The binder covered a surface of a YugN-like family protein from Bacillales made of beta strands and their adjoining loops, where tyrosines and histidines lay among charged side chains. It was an 81-residue helical minibinder.

Target sequence: MKIENTGLEGVEIEFQAIEDIMEGAGFHYVYDYERVTFDYKIVIQGDIYYLRVQAHAVEGEVPSPHGIVKITNVLLGKHYYPHGVEYDEEFSKQITDKCNKKLESVKDSILSEAK

Starting binder sequence: GSLTKKEIAEIIQIIFVDVLNALKGNLTREDEYYIRFHVSEALGDKGYAFKYVANPIREMLEAFRSGGKEGAIEYLKKYSQ

Predicted structure:
């Protein structure tokens, strides 16, 4: 599912800053050309979910520390190994509440470092 | 935590082959991103950041596009040396 009204979409930030904030909060990231995805793993009774924050380079390159990325999407998905993450299903309140709490834990730091 | 190039190549190859077999030999850009994601999870469990292997994964996937599965595996053998 897409998580709406986070206040994060459209925020531009130095890659070094969002990297530090997100990794410090237990996210890790991967990148592919101009796109970067920050993932927070949630495990409930053997099921694996990811809270995803997606961004793309708007100035410079990923992973250049001084590159600027723009947050484009906040997503919640279920992981189906060896396949991808699926977004188009119903998620429990327990999962969505964990996602919202985690997002609040990084939001102020992200906004304080934003361009 | 330091992994050798050989250990990195083995992790990448295992995950690449698992994903490729599940998808019947065709990879979209999203599937390639998913390979990066799985490698990042495996390395994260070992305390090793994705940014240190992003380039060899990209180069392996480029070798896959030009020479198929065999081209990708040949690249990883060279990387591991």
């Amino acid at each position: 599912m897409k998580i709406e009204n986070t206040g994060l979409e459209g925020v531009e930030i130095e890659f070094q800053a969002i990297e530090d904030i997100m990794e410090g909060a237990g996210f890790h990231y991967v990148y592919d050309y101009e796109r970067v995805t920050f993932d927070y793993k949630i495990v409930i009774q053997g099921d694996i979910y990811y809270l995803r924050v997606q961004a793309h380079a708007v100035e410079g390159e990923v992973p250049s520390p001084h590159g600027i990325v723009k947050i484009t999407n906040v997503l919640l998905g279920k992981h189906y190994y060896p396949h991808g993450v699926e977004y188009d299903e119903e998620f429990s309140k327990q999962i969505t509440d964990k996602c919202n709490k985690k997002l609040e834990s990084v939001k102020d730091s992200i906004l304080s470092e934003a361009k | 935590g330091s992994l050798t190039k050989k250990e990195i190549a083995e992790i990448i190859q295992i995950i690449f082959v698992d994903v490729l077999n599940a998808l019947k030999g065709n990879l979209t850009r999203e599937d390639e991103y998913y390979i990066r994601f799985h490698v990042s999870e495996a390395l994260g469990d070992k305390g090793y950041a994705f940014k240190y292997v992003a380039n060899p994964i990209r180069e392996m996937l480029e070798a896959f596009r030009s020479g198929g599965k065999e081209g990708a595996i040949e690249y990883l053998k060279k990387y591991s040396q």

Binder helix 2 made most of the contacts, flanked by helices 1 and 3. All structures were computed, and every statement about binding is a prediction drawn from a modelled interface, not a measurement. Each round was built on and compared with the baseline, the best design up to that point.

## Round 1: position 34

Tyrosine 34 to phenylalanine removed a hydroxyl from a helix 2 residue that hydrogen-bonded to target His79 and the backbone of His83 and Gly84. The variant was predicted to bind about as well, and the baseline stayed. Phe34 touched only target Gly84, suggesting that those hydrogen bonds were dispensable.

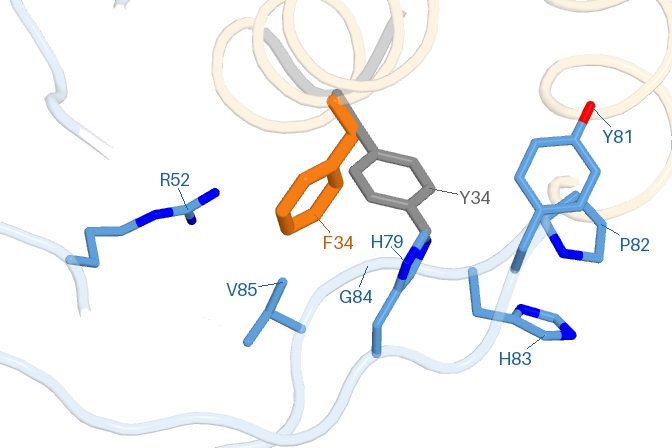
Tyrosine 34 (gray) to phenylalanine (orange), with target residues including His79, His83 and Gly84 in blue. Each close-up shows one of several predicted models, with close polar atoms joined by dashes; the description keeps to bonds found in a majority of the models.

## Round 2: position 29

Arginine 29 to tyrosine replaced the helix 2 residue that formed salt bridges with target Asp32 and Glu34. Predicted binding was essentially unchanged, and the mutation was not kept. Tyr29 hydrogen-bonded to target Asp32 and Arg35, which may have offset the lost charge pairs.

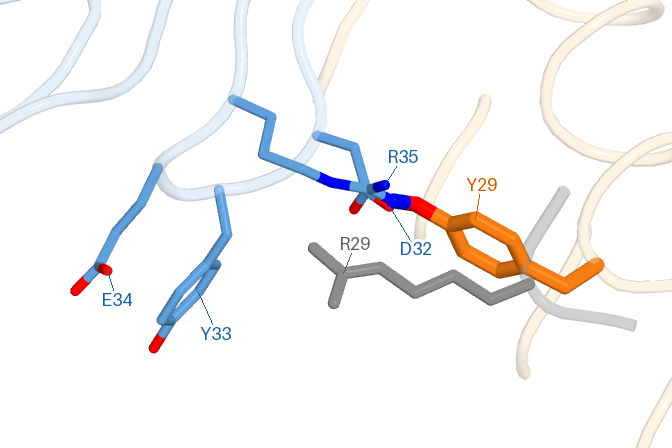
Arginine 29 to tyrosine, beside target Asp32, Glu34 and Arg35.

## Round 3: positions 33 and 41

Tyrosine 33 to threonine was paired with glutamate 41 to threonine, both on helix 2. Binder Tyr33 had nestled among target Val30, Tyr31, Asp32, Arg35 and Thr37, while Glu41 had formed a salt bridge with target Lys41 and a hydrogen bond with Tyr50. The variant was expected to be a far weaker binder and could not be placed reliably on the target. Threonine was probably too short for one or both roles.

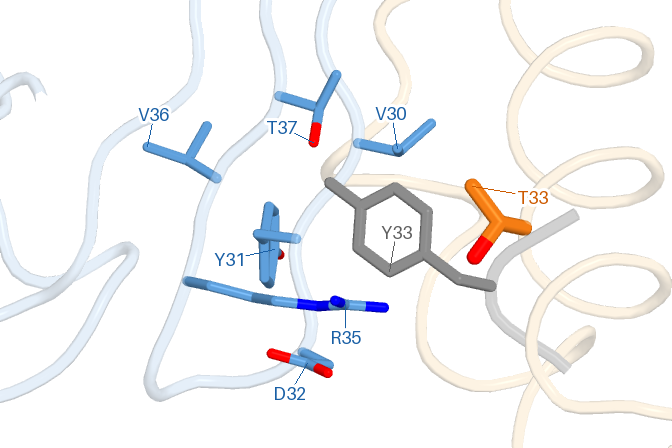
Tyrosine 33 to threonine, with target Val30, Tyr31, Asp32, Arg35 and Thr37.

## Round 4: positions 19 and 41

Valine 19 to alanine trimmed a helix 1 residue that grazed target Pro82, and glutamate 41 to glycine removed the partner of target Lys41 and Tyr50. The modelled interface deteriorated sharply, leaving no dependable arrangement. Glu41 had more contacts to lose, making it the likelier cause.

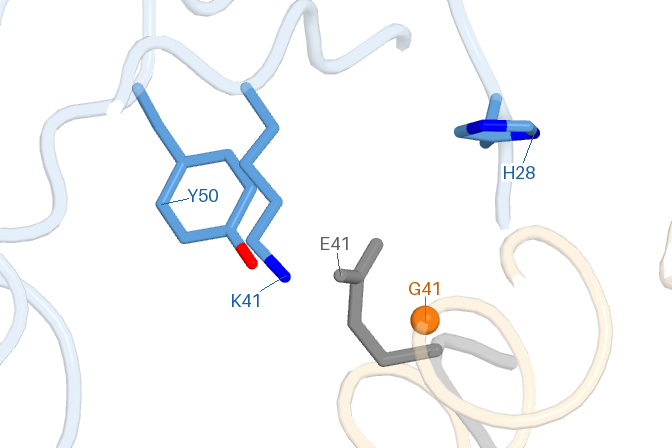
Glutamate 41 to glycine, near target His28, Lys41 and Tyr50.

## Round 5: position 38

Histidine 38 to valine changed a helix 2 residue resting against target His79 and Tyr81. This variant was predicted to bind far worse, and its position on the target was uncertain. A short, branched side chain probably could not reproduce the fit of the histidine ring.

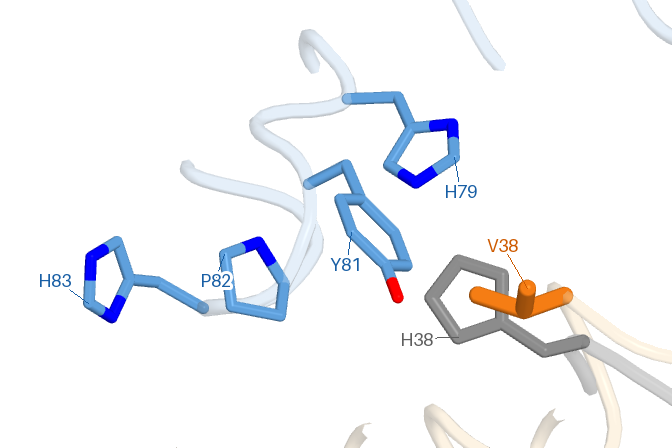
Histidine 38 to valine, with target His79, Tyr81 and Pro82.

## Round 6: positions 40 and 51

Serine 40 to tyrosine on helix 2 came with lysine 51 to isoleucine on helix 3. Ser40 had brushed target His28, Tyr29 and Val30, and Lys51 had paired with target Glu19. The result was expected to be a much weaker binder, and no convincing complex emerged. Crowding by the tyrosine, loss of the salt bridge, or both could have been responsible.

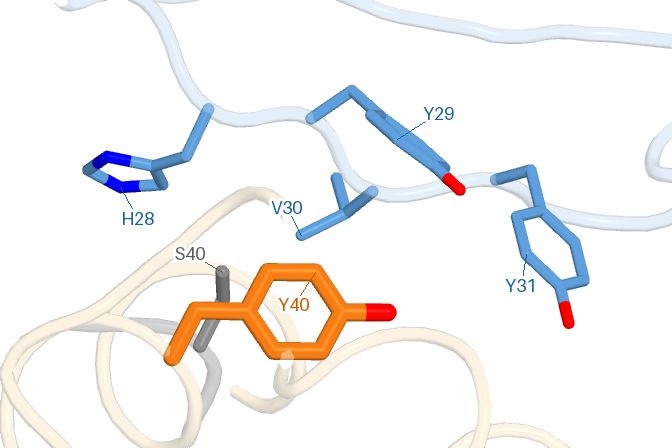
Serine 40 to tyrosine, overlaid on the baseline pose near target His28, Tyr29 and Val30.

## Round 7: position 34

Tyrosine 34 to arginine put a positive charge where the ring had met target His79, Pro82, His83 and Gly84. The modelled interface deteriorated greatly, with no trustworthy placement. Since phenylalanine had been tolerated, the likely problem was arginine's charge or length.

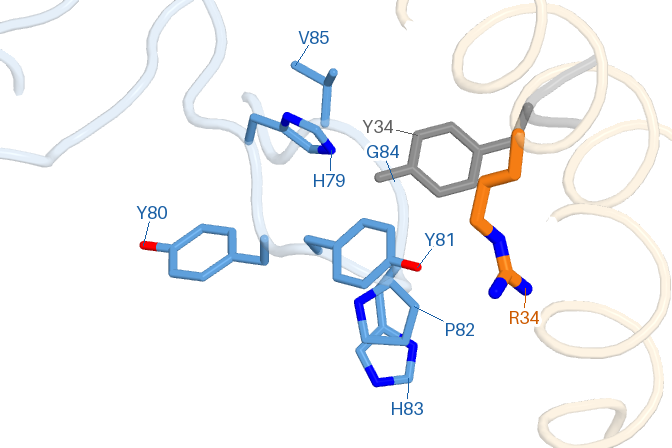
Tyrosine 34 to arginine, overlaid on the baseline pose beside target His79 through Val85.

## Round 8: position 50

Phenylalanine 50 to glutamine replaced a helix 3 ring that lay against target Val30 and Tyr31. The variant was predicted to bind much worse and had no well-defined binding position. A polar amide was presumably a poor cover for this hydrophobic patch.

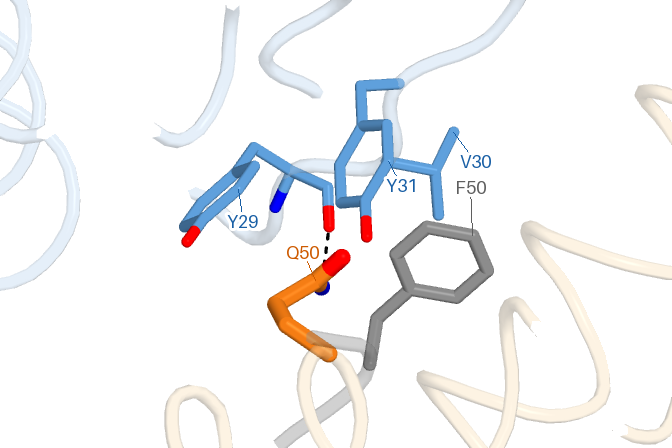
Phenylalanine 50 to glutamine, with target Tyr29, Val30 and Tyr31.

## Round 9: positions 33 and 36

Tyrosine 33 to asparagine and arginine 36 to tyrosine altered adjacent turns of helix 2, both in contact with target Val30 and Asp32. The variant was expected to be a far weaker binder, and its contacts could not be assigned reliably. As in round 3, losing the binder's Tyr33 ring was a plausible cause, though neither round isolated it.

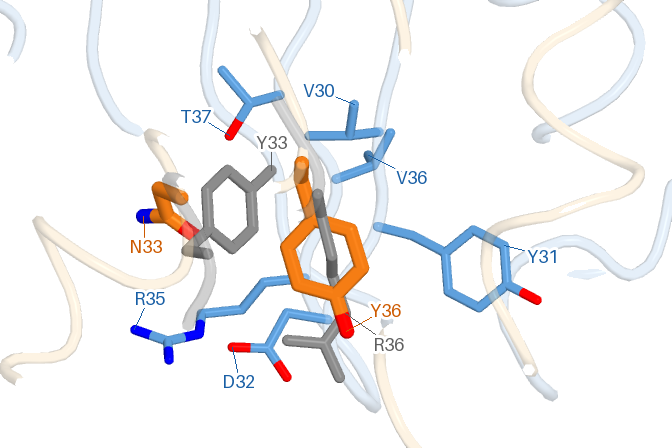
Tyrosine 33 to asparagine and arginine 36 to tyrosine, near target Val30, Asp32 and Arg35.

## Round 10: positions 29 and 37

Arginine 29 to glutamate reversed the charge facing target Asp32 and Glu34, while phenylalanine 37 to leucine shrank a helix 2 residue touching target Asp39, Tyr50 and His79. Predicted binding held roughly level, so the starting design remained the baseline. Glu29 made no lasting contact, and Leu37 leaned on target Val30. Neither the Arg29 salt bridges nor a ring at position 37 seemed essential.

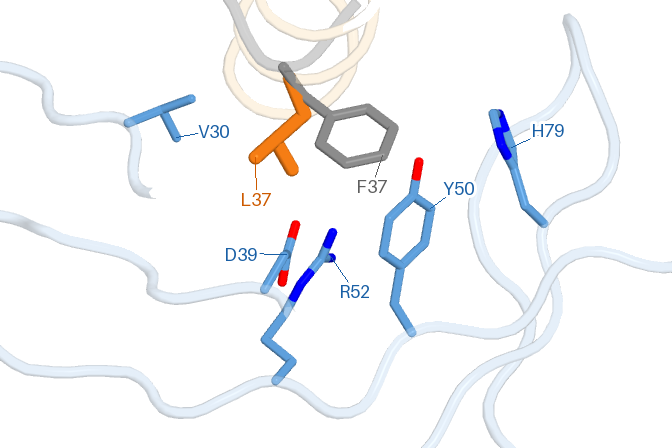
Phenylalanine 37 to leucine, with target Val30, Asp39, Tyr50 and His79.

## Round 11: position 44

Glycine 44 to arginine added a side chain at a helix 2 position with no consistent target contact. The variant was predicted to bind far better and became the baseline. Arg44 lay against target His28 and hydrogen-bonded to it, so its reach probably extended the interface.

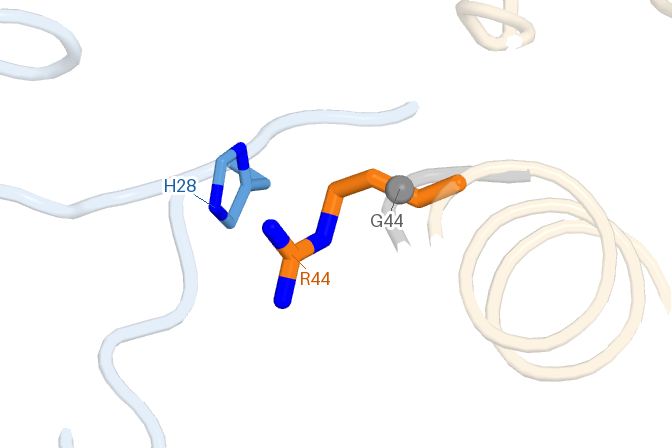
Glycine 44 to arginine, beside target His28.

## Round 12: positions 30 and 37

Glutamate 30 to lysine accompanied phenylalanine 37 to glutamate on helix 2. Glu30 had paired with target Arg35, and Phe37 had rested on target Asp39 and Tyr50. The modelled interface deteriorated severely. Lys30 only grazed target Val85, and binder Arg29 lost its salt bridges. Glu37 paired with target Arg52 but sat close to the negative Asp39, so repulsion may have compounded the lost charge pairs.

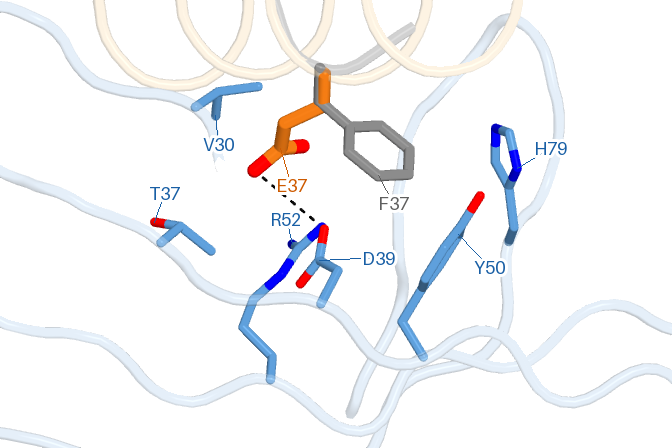
Phenylalanine 37 to glutamate, with target Asp39, Tyr50 and Arg52.

## Round 13: position 22

Alanine 22 to glutamine enlarged a helix 1 residue in light contact with target Pro82 and His83. The variant was expected to be a much weaker binder. Gln22 pressed against Pro82, while binder Asp18 and His38 both lost contact with target Tyr81. The added bulk may have disturbed the fit around this loop.

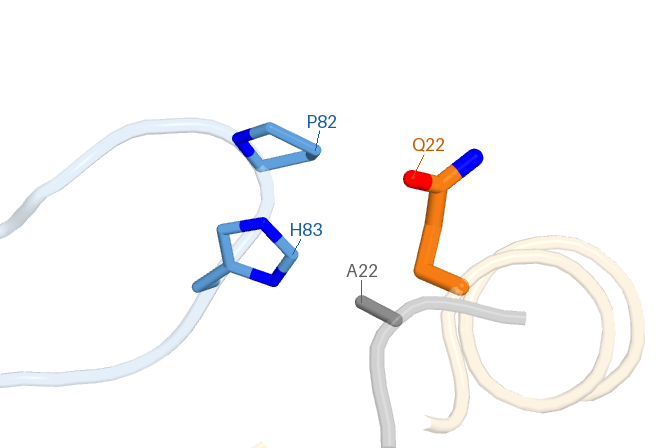
Alanine 22 to glutamine, beside target Pro82 and His83.

## Round 14: positions 23 and 37

Leucine 23 to arginine changed a helix 1 residue without a regular target partner, and phenylalanine 37 to methionine replaced the ring on target Asp39 and Tyr50. The variant was predicted to bind better, and both mutations entered the baseline. Arg23 reached target His83 and hydrogen-bonded to its backbone, while Met37 kept the Tyr50 contact. The new loop contact, methionine's flexibility, or both may have helped.

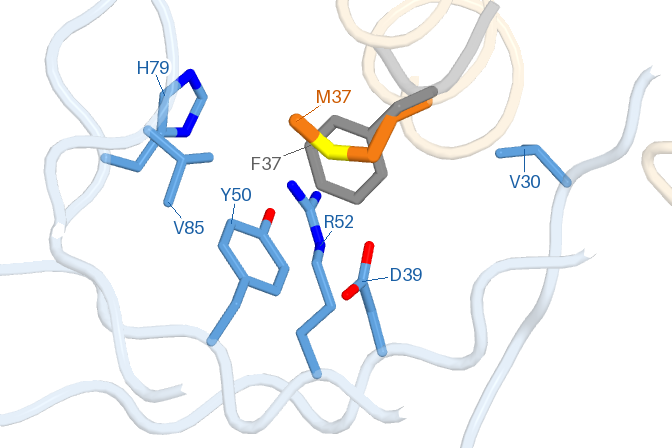
Phenylalanine 37 to methionine, with target Asp39, Tyr50, His79 and Val85.

## Round 15: positions 18 and 41

Aspartate 18 to tyrosine on helix 1 was combined with glutamate 41 to glycine. Asp18 had hydrogen-bonded to target Tyr81, and Glu41 had engaged target Lys41 and Tyr50. This design was predicted to bind far worse. Tyr18 lay against target Tyr81 and Pro82 without the hydrogen bond, and Gly41 had no persistent contact. The new packing apparently could not replace the polar links.

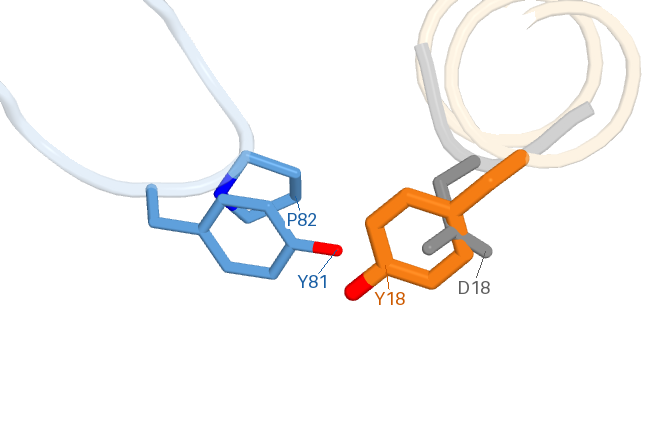
Aspartate 18 to tyrosine, beside target Tyr81 and Pro82.

## Round 16: position 34

Tyrosine 34 to valine removed the ring that touched target His79, Pro82 and Gly84, along with its hydrogen bond to His79. The modelled interface improved, and the mutation was carried forward. Val34 sat against target His83 and Gly84. Binder Arg23 gained a hydrogen bond to the His83 side chain, and binder Met37 reached target His79 and Val85. A smaller nonpolar residue may have let its neighbours settle closer.

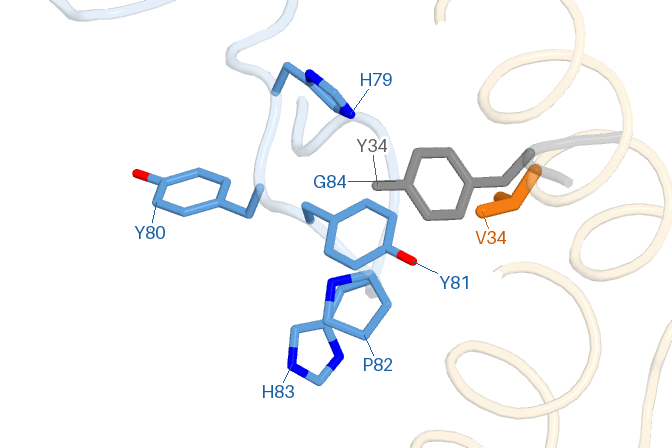
Tyrosine 34 to valine, with target His79, Pro82, His83 and Gly84.

## Round 17: position 38

Histidine 38 to arginine replaced a residue that now touched target His79, Tyr81 and Pro82, with hydrogen bonds to His79 and the Pro82 backbone. The variant was expected to be a far weaker binder and was not kept. Arg38 retained only the Tyr81 contact. Together with round 5, this suggested that the site suited histidine's compact, polar ring.

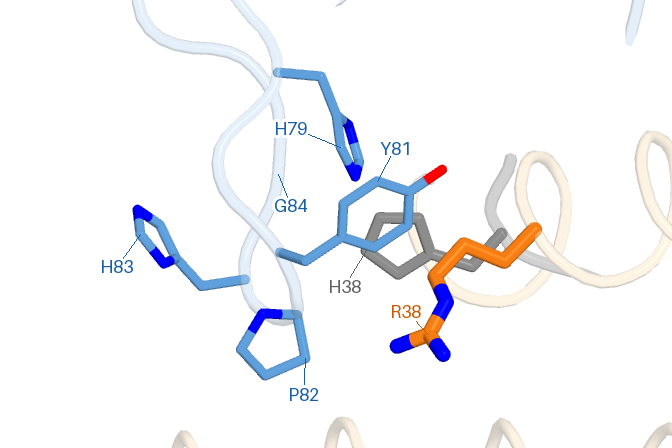
Histidine 38 to arginine, near target His79, Tyr81 and Pro82.

## The best design

The round 16 design ranked highest and was predicted to bind far better than the start. It carried leucine 23 to arginine, tyrosine 34 to valine, phenylalanine 37 to methionine and glycine 44 to arginine.

Final binder sequence: GSLTKKEIAEIIQIIFVDVLNARKGNLTREDEYVIRMHVSEALRDKGYAFKYVANPIREMLEAFRSGGKEGAIEYLKKYSQ

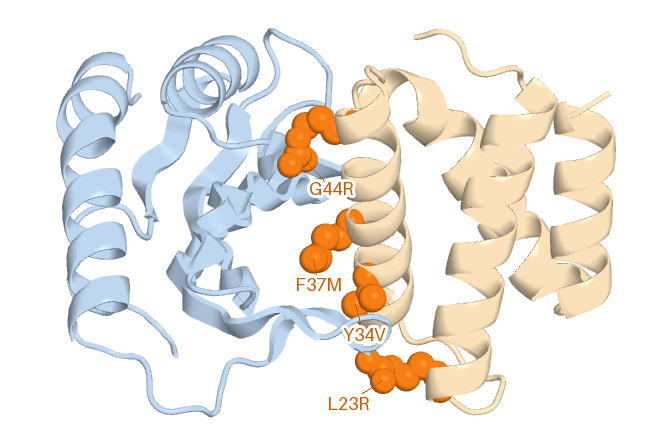
The final complex, with the target in pale blue, the binder in pale orange and the mutated side chains as orange spheres.

## What the target wanted

Single mutations gave the clearest guidance. The predictions favored binder His38 against target His79 and Tyr81, binder Phe50 over target Val30 and Tyr31, and binder Arg44 reaching target His28. Beside target Pro82 and His83, they favored a small residue at binder position 22 and an uncharged one at 34, where valine outdid tyrosine in a design carrying Arg23 and Met37.

Paired mutations gave less certain support for keeping binder Tyr33 and the acidic Asp18, Glu30 and Glu41, those acids facing target Tyr81, Arg35 and Lys41 respectively. The same caution applied to binder Arg23 and to a nonpolar residue at 37, while position 29 tolerated change.

The predictions argued against bulk at binder position 22, arginine at 34, valine or arginine at 38, a polar side chain at 50, and probably a negative charge at 37 next to target Asp39.